# Side-chain substitutions in a minibinder against a BACON domain-containing protein

The starting design was a 92-residue helical minibinder that met its target, a BACON domain-containing protein from Bacteroidota, mainly through helices 1 and 4.

Target sequence: MKPARLIPLLIIILLASCNNDPNYVLYTNVVIPIDERIVPETGQVGTPVTIHAEASEDNGCWSNINFRFDQKDDREYELWAAADFESTGVCPAVIVSADTTVSFTPTRTGDHVITVWMSSMYYERDTIIVTEAPDAR

Starting design: QYEFNEAENKIFEFLQKNPSAYEELLEIADSDGSQKSIGKKIKKYFKKHGLNLDVSSIYTALKRVLKLYKRVKKREKKEKKKKKKKKKKKKK

Structure prediction before any mutation:
Amino acid sequence: MKPARLIPLLIIILLASCNNDPNYVLYTNVVIPIDERIVPETGQVGTPVTIHAEASEDNGCWSNINFRFDQKDDREYELWAAADFESTGVCPAVIVSADTTVSFTPTRTGDHVITVWMSSMYYERDTIIVTEAPDAR
Amino acid sequence: QYEFNEAENKIFEFLQKNPSAYEELLEIADSDGSQKSIGKKIKKYFKKHGLNLDVSSIYTALKRVLKLYKRVKKREKKEKKKKKKKKKKKKK
């Protein structure tokens, strides 16, 4: 049974097509803000650099918080959180949150830029200054 | 999902051009009522300003944009204070 990817996709399409409930809303894979992050100011070639990120939303209609960390160029990276929003018109008053640790090991010196997407339209940036590892002097 | 992202983008652009609308929209978003009834008030507000937003959960879109807008303004204040301190240091 290998076609599981197609079956979930078809189910999502059917749910998106079903609008008999005027209060029902489903938005999948929505970029949500990273509320807090810890990004080092410096790093060294060959040594893993670790980034910590936390994301939350203020109601229980949000679920499946997940984080993405992708290298886009030699010294350029993107970081974002995404989640699903599903509502029948009433959202429980609870905080839904998650955190993650992502890492990369630089292979080049210079300014490594992390673009952190907070929504589809707004980002913030952090710069990690990477130098050569100290000589074995 | 496209129509939701487009509604957020339009609301955010509106706020950038009309900063005084932030407090008005915040009051509407925090008013008593269901999300559906508040959503109707939000759509009416934007229609008065020439912006037709036909998205099923405009309440959620507005709440997210207001949170983001507040964060952006807070960070802009911080950056202005840093630049003023640097200018004072360099003048000496």

Binder Q1 and F4 lay against target Y27, and binder N9 and F12 against target M121. Along helix 4, T60 touched target W62 and F85, while L68 and V72 rested on target Y122. Binder R64, K67, R71 and R75 formed salt bridges with target E57, D35, E124 and E124, respectively.

All structures and binding effects described here were computed, not measured. Each step was compared with the baseline, the best design up to that point. Substitutions always refer to the binder.

## Step 1. N5Q and K88G

With N5Q and K88G built in, the binder was predicted to be a far tighter partner. Position 5 in helix 1 only grazed target S120 before and after, and position 88 in helix 4 had no stable contact in either form. Elsewhere, binder E13 gained packing on target M121, and binder S57 a hydrogen bond to target Y27. Any benefit was probably indirect. This variant became the baseline.

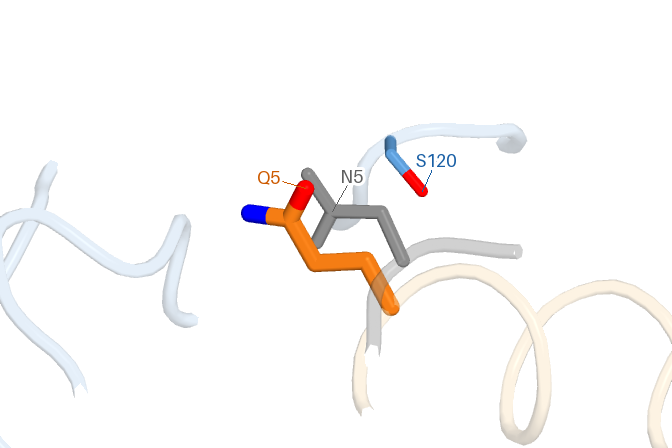
N5Q beside target S120, with the old side chain in gray, the new in orange and target residues in blue. Dashes in these pictures mark polar contacts in a single prediction; the text goes by what most predictions agree on, which may be fewer bonds.

## Step 2. F4L and K67M

F4L with K67M gave a far worse predicted binder. L4 still packed on target Y27 and also reached V30, while M67 traded the salt bridge with target D35 for packing on P33. Loss of the aromatic ring or a nonpolar group beside an acidic residue could have been responsible. The baseline was kept.

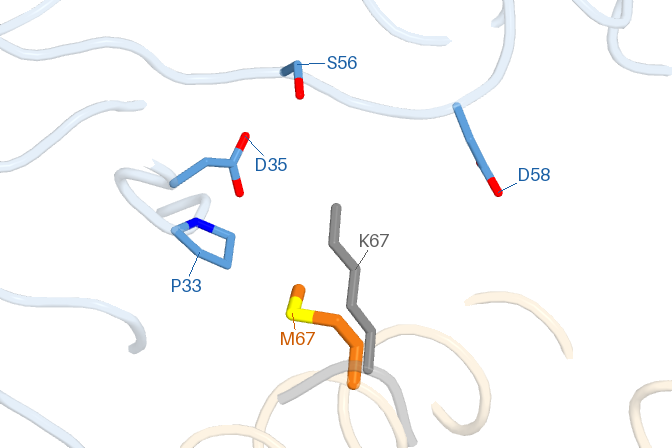
K67M with target P33, D35, S56 and D58.

## Step 3. V72A and R75F

The V72A/R75F variant showed essentially no change in computed affinity. A72 still touched target Y122. F75 packed on target E124 without the salt bridge, but also without a positive charge near target R37, so the two effects may have offset each other. Neither substitution was kept.

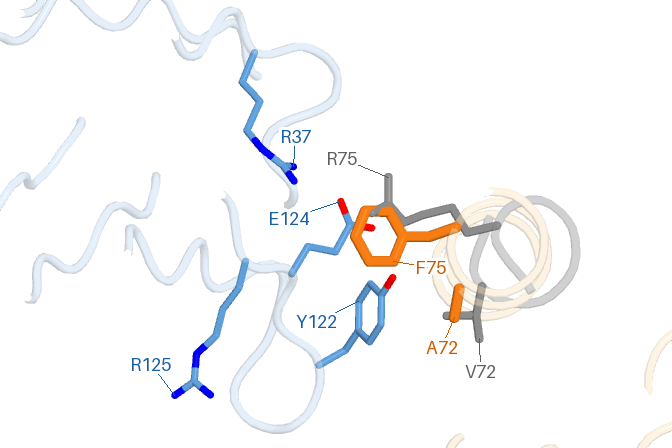
R75F and V72A with target R37, Y122, E124 and R125.

## Step 4. E13L and V72A

Introducing E13L and V72A left predicted binding about the same. L13 packed on target M121 as the glutamate had, and A72 again met target Y122. Neither contact appeared to need its original side chain. The baseline stood.

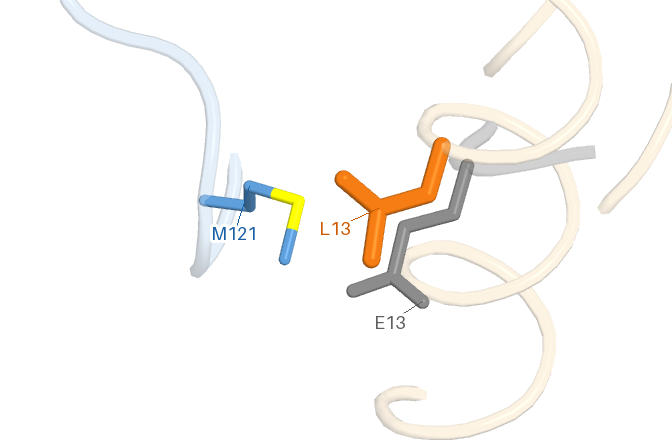
E13L beside target M121.

## Step 5. V55M and R64H

V55M with R64H made a worse binder in the model. In the loop, M55 turned a marginal contact with target Y27 into packing. H64 packed on target I32, E57 and W62 and hydrogen-bonded to E57, but lost the arginine's salt bridge and its bond to the target V31 backbone. A shorter, largely neutral histidine may have suited this acidic site less well. The pair was dropped.

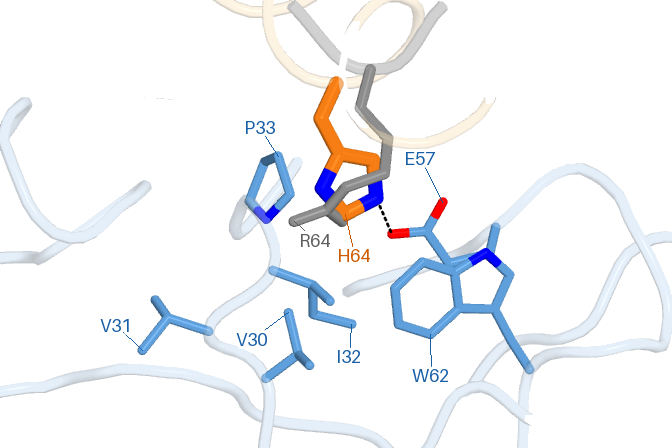
R64H with target V30, V31, I32, P33, E57 and W62.

## Step 6. Q1N and E13I

For the Q1N/E13I variant, predicted affinity was about level with the baseline. N1 no longer packed on target T28 but retained the hydrogen bond to its backbone and the contact with Y27. I13 packed on target M121. These largely preserved contacts were consistent with the result, and the baseline was retained.

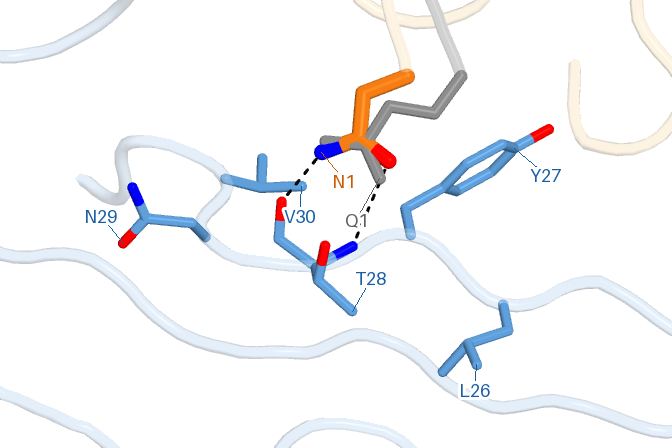
Q1N with target L26, Y27, T28, N29 and V30.

## Step 7. F4V and Q35Y

Once F4V and Q35Y were installed, the expected binding was far looser. V4 still touched target Y27, although valine offers much less surface than a phenyl ring. In helix 3, Y35 packed on target C91, which the glutamine had only skimmed. The smaller residue at position 4 was a plausible but unisolated cause. Both were discarded.

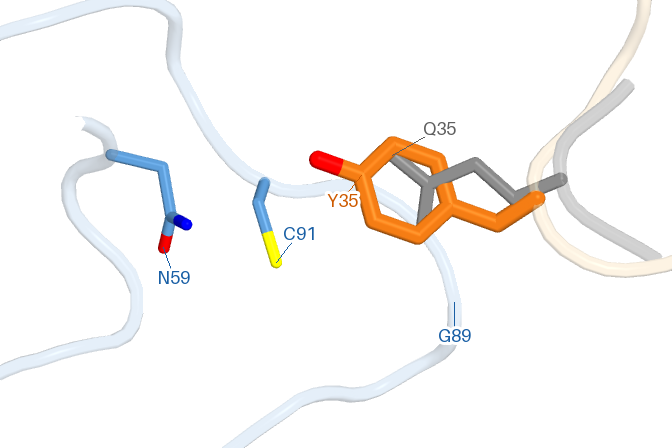
Q35Y with target N59, G89 and C91.

## Step 8. V55T and K67E

V55T with K67E produced no appreciable change in predicted binding. T55, like valine, only brushed target Y27. E67 lost the salt bridge to target D35 and made no lasting contact. Tolerance of a charge reversal suggested that this bridge was dispensable. The baseline did not change.

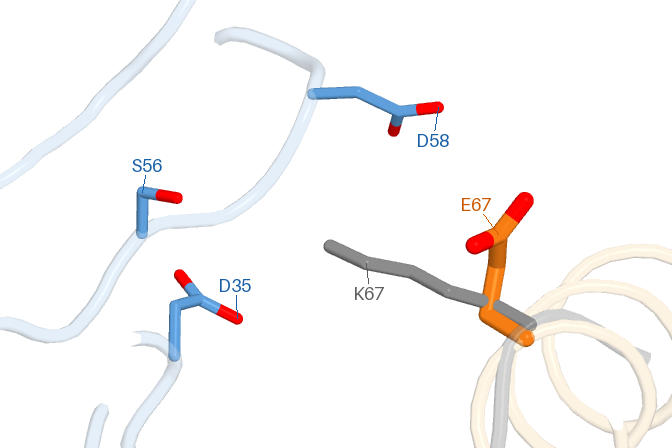
K67E with target D35, S56 and D58.

## Step 9. Q1F and N9F

The Q1F/N9F variant was computed to have about the same affinity as the baseline. F1 packed on target Y27 and V30 but gave up the backbone hydrogen bond to T28. F9 kept its contact with target M121 and lost the hydrogen bond to S120. Nonpolar contact may have compensated for the polar losses. Neither was carried forward.

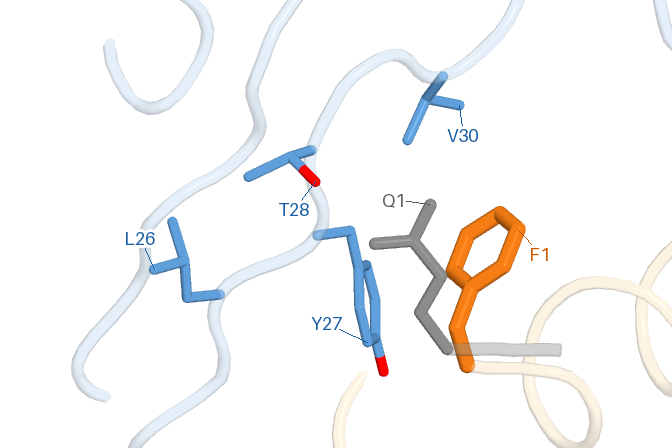
Q1F with target L26, Y27, T28 and V30.

## Step 10. K67Y and L68Y

Adding K67Y and L68Y was predicted to make the binder a far looser partner. Y67 packed on target P33 and replaced the D35 salt bridge with a hydrogen bond. Y68 extended from target Y122 to P33 and S119. The added contacts did not explain the loss, though adjacent bulky rings may have disturbed the seating of helix 4. The pair was rejected.

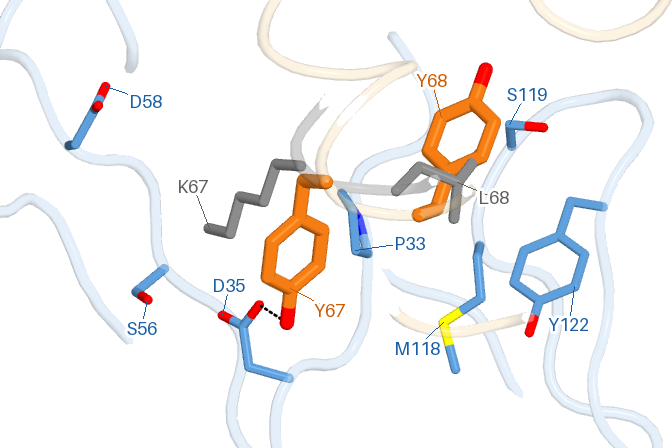
L68Y and K67Y with target P33, D35, S56, D58, M118, S119 and Y122.

## Step 11. F4I and R71M

F4I with R71M yielded a far worse modelled binder. I4 remained against target Y27. In the baseline, R71 hydrogen-bonded to the target D35 backbone and formed a salt bridge with E124, whereas M71 merely packed on target P33 and D35. Methionine could not supply those polar interactions, though the missing ring at position 4 may also have mattered. The baseline was kept.

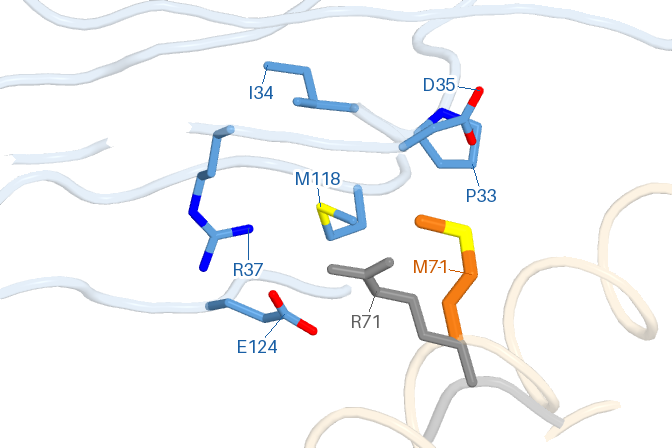
R71M with target P33, I34, D35, R37, M118 and E124.

## Step 12. R71Y and V72F

The R71Y/V72F variant showed a large loss in predicted affinity. Y71 hydrogen-bonded to target R37 and E124 and packed on M118, while F72 spread across target M118, Y122 and E124. Neutral hydrogen bonds may have been a poor replacement for the arginine's salt bridge and backbone bond, or the rings may have crowded the site. Neither was adopted.

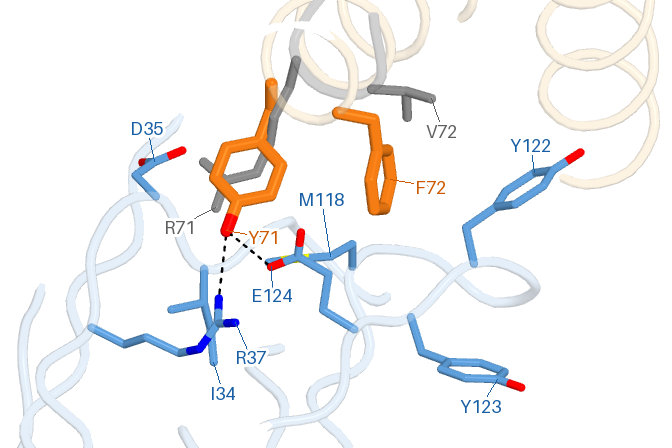
R71Y and V72F with target I34, D35, R37, M118, Y122, Y123 and E124.

## Step 13. R64N and R71F

With R64N and R71F in place, binding was expected to be far weaker. N64 scarcely reached target P33, E57 and W62, and F71 offered only packing on target P33, D35 and M118. Both positions lost their salt bridge and backbone hydrogen bond, a likely reason for the decline. The baseline stood.

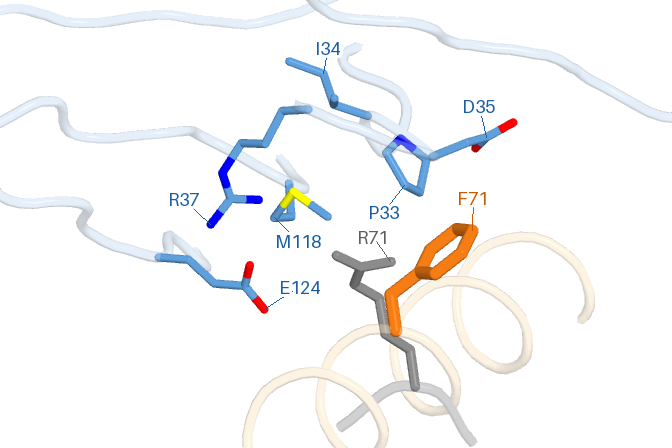
R71F with target P33, I34, D35, R37, M118 and E124.

## Step 14. Q1L and E13L

Q1L with E13L gave a worse predicted binder. L13 still packed on target M121, but L1 lost the hydrogen bond to the target T28 backbone and only grazed Y27, T28 and V30. Because E13L had been tolerated in step 4, position 1 was the likelier cause: unlike asparagine or phenylalanine, leucine provided neither a hydrogen bond nor firm packing. The pair was dropped.

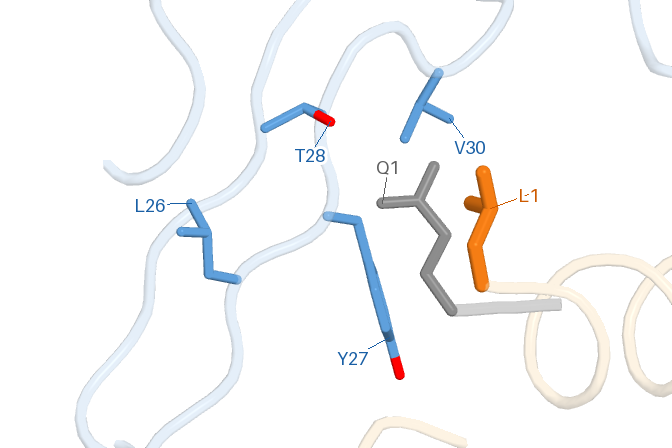
Q1L with target L26, Y27, T28 and V30.

## Step 15. E13L and R71W

The E13L/R71W variant suffered a large drop in computed affinity. L13 again met target M121. W71 packed on target M118, Y122 and E124 without the arginine's polar bonds, and binder K67 lost its bridge to target D35. Comparison with step 4 pointed to R71W, suggesting that packing could not replace the guanidinium group. The baseline was retained.

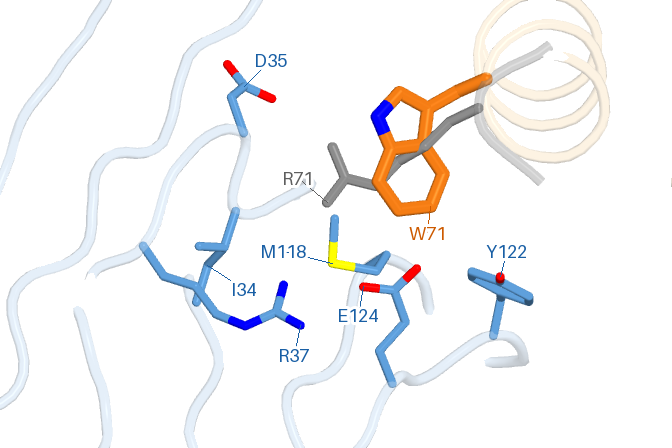
R71W with target I34, D35, R37, M118, Y122 and E124.

## Step 16. F4W and L68S

Carrying F4W and L68S, the binder was predicted to be a far looser partner. F4 had rested on target Y27 and L68 on target Y122, but the variant could not be placed reliably, so its contacts were unknown. An oversized ring or the loss of a nonpolar side chain were both possible causes. Neither was kept.

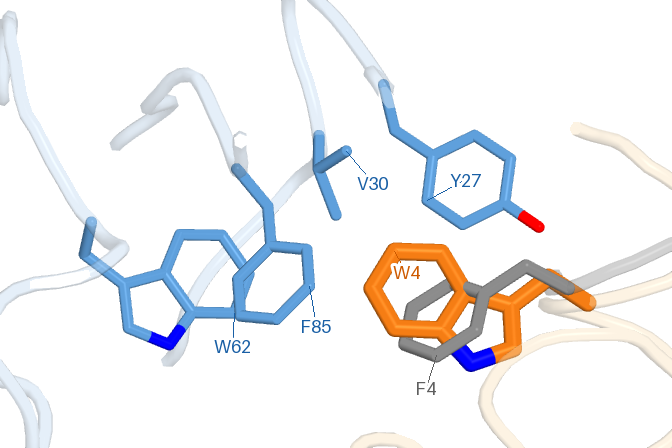
F4W with target Y27, V30, W62 and F85.

## Step 17. S56A and K67F

S56A with K67F made a far worse binder in the model. Loop position 56 stayed in marginal contact near target V25, while F67 exchanged the bridge to target D35 for packing on P33. Since glutamate had been tolerated at position 67, the lost bridge was an unlikely explanation. Methionine, tyrosine and phenylalanine all settled on target P33, which may have been unfavorable. The baseline stood.

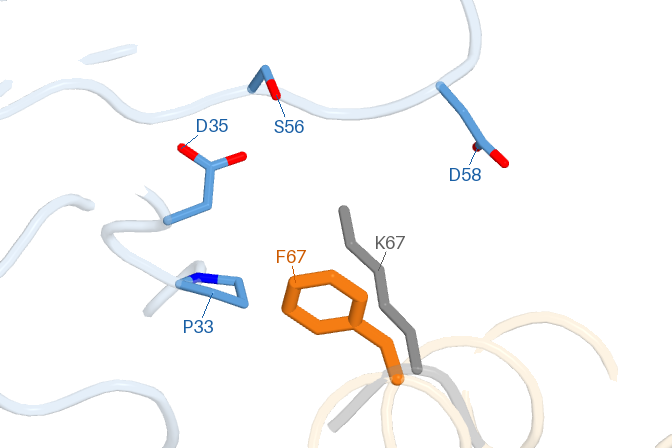
K67F with target P33, D35, S56 and D58.

## Step 18. E13P and R75Q

The E13P/R75Q variant lost predicted affinity. P13 no longer held target M121, and Q75 made only a faint contact with target E124. Binder N9 also lost its hydrogen bond to target S120, and binder R64 its bridge to target E57. As R75 had been replaceable in step 3, distortion of helix 1 by proline was a reasonable suspect. Both were discarded.

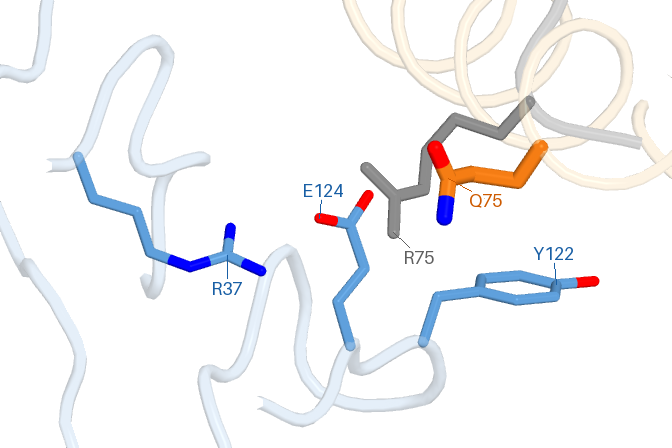
R75Q with target R37, Y122 and E124.

## Step 19. Y2N and S57P

With Y2N and S57P incorporated, the binder was predicted to be a tighter partner. N2 packed on target Y27, whereas the tyrosine had made no consistent contact. P57 gave up the serine's hydrogen bond but packed on target V25, Y27 and F85. Binder Q1 released target Y27, binder E3 bonded to it, and binder F4 reached target W62. A rigid, nonpolar proline plausibly suited this hydrophobic patch, although the substitutions were not separated. This variant became the baseline.

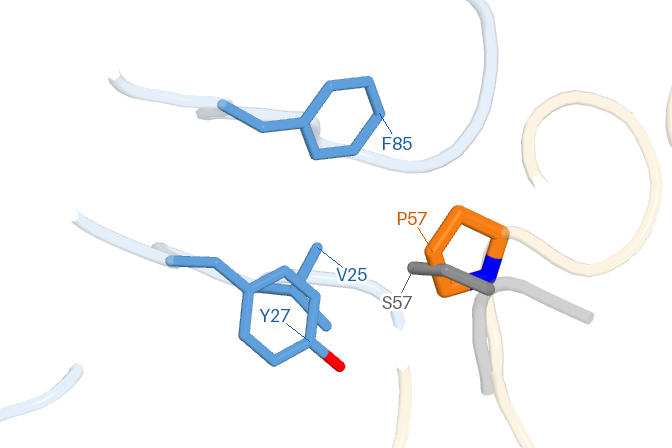
S57P with target V25, Y27 and F85.

## Final design and what the target favors

The best design carried Y2N, N5Q, S57P and K88G. It was predicted to bind far better than the start, with a confidently modelled interface.

Final design: QNEFQEAENKIFEFLQKNPSAYEELLEIADSDGSQKSIGKKIKKYFKKHGLNLDVSPIYTALKRVLKLYKRVKKREKKEKKKKKKKKGKKKK

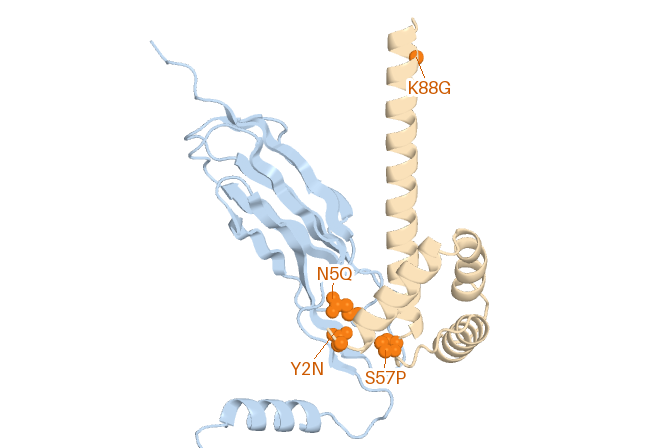
The final complex, with the target in pale blue, the binder in pale orange and side chains that differ from the start as orange spheres.

Substitutions were tested in pairs, so preferences at single positions remain inferences. The predictions favored covering the target's hydrophobic V25, Y27, W62 and F85 patch with phenylalanine at binder position 4, supported by proline at 57 and asparagine at 2. They also favored arginine at binder positions 64 and 71, each pairing with a target glutamate (E57 or E124) and bonding to the target backbone. Leucine at 68, against target Y122, fared better than variants carrying tyrosine or serine. Binder positions 9, 13, 72 and 75 tolerated some change, and 67 accepted either charge.

The predictions argued against replacing F4, R64 or R71, placing large hydrophobic or aromatic residues at 67, and putting proline within helix 1. Extra packing along helix 4 never gave a predicted gain when it came at the cost of the polar bonds of R64 or R71.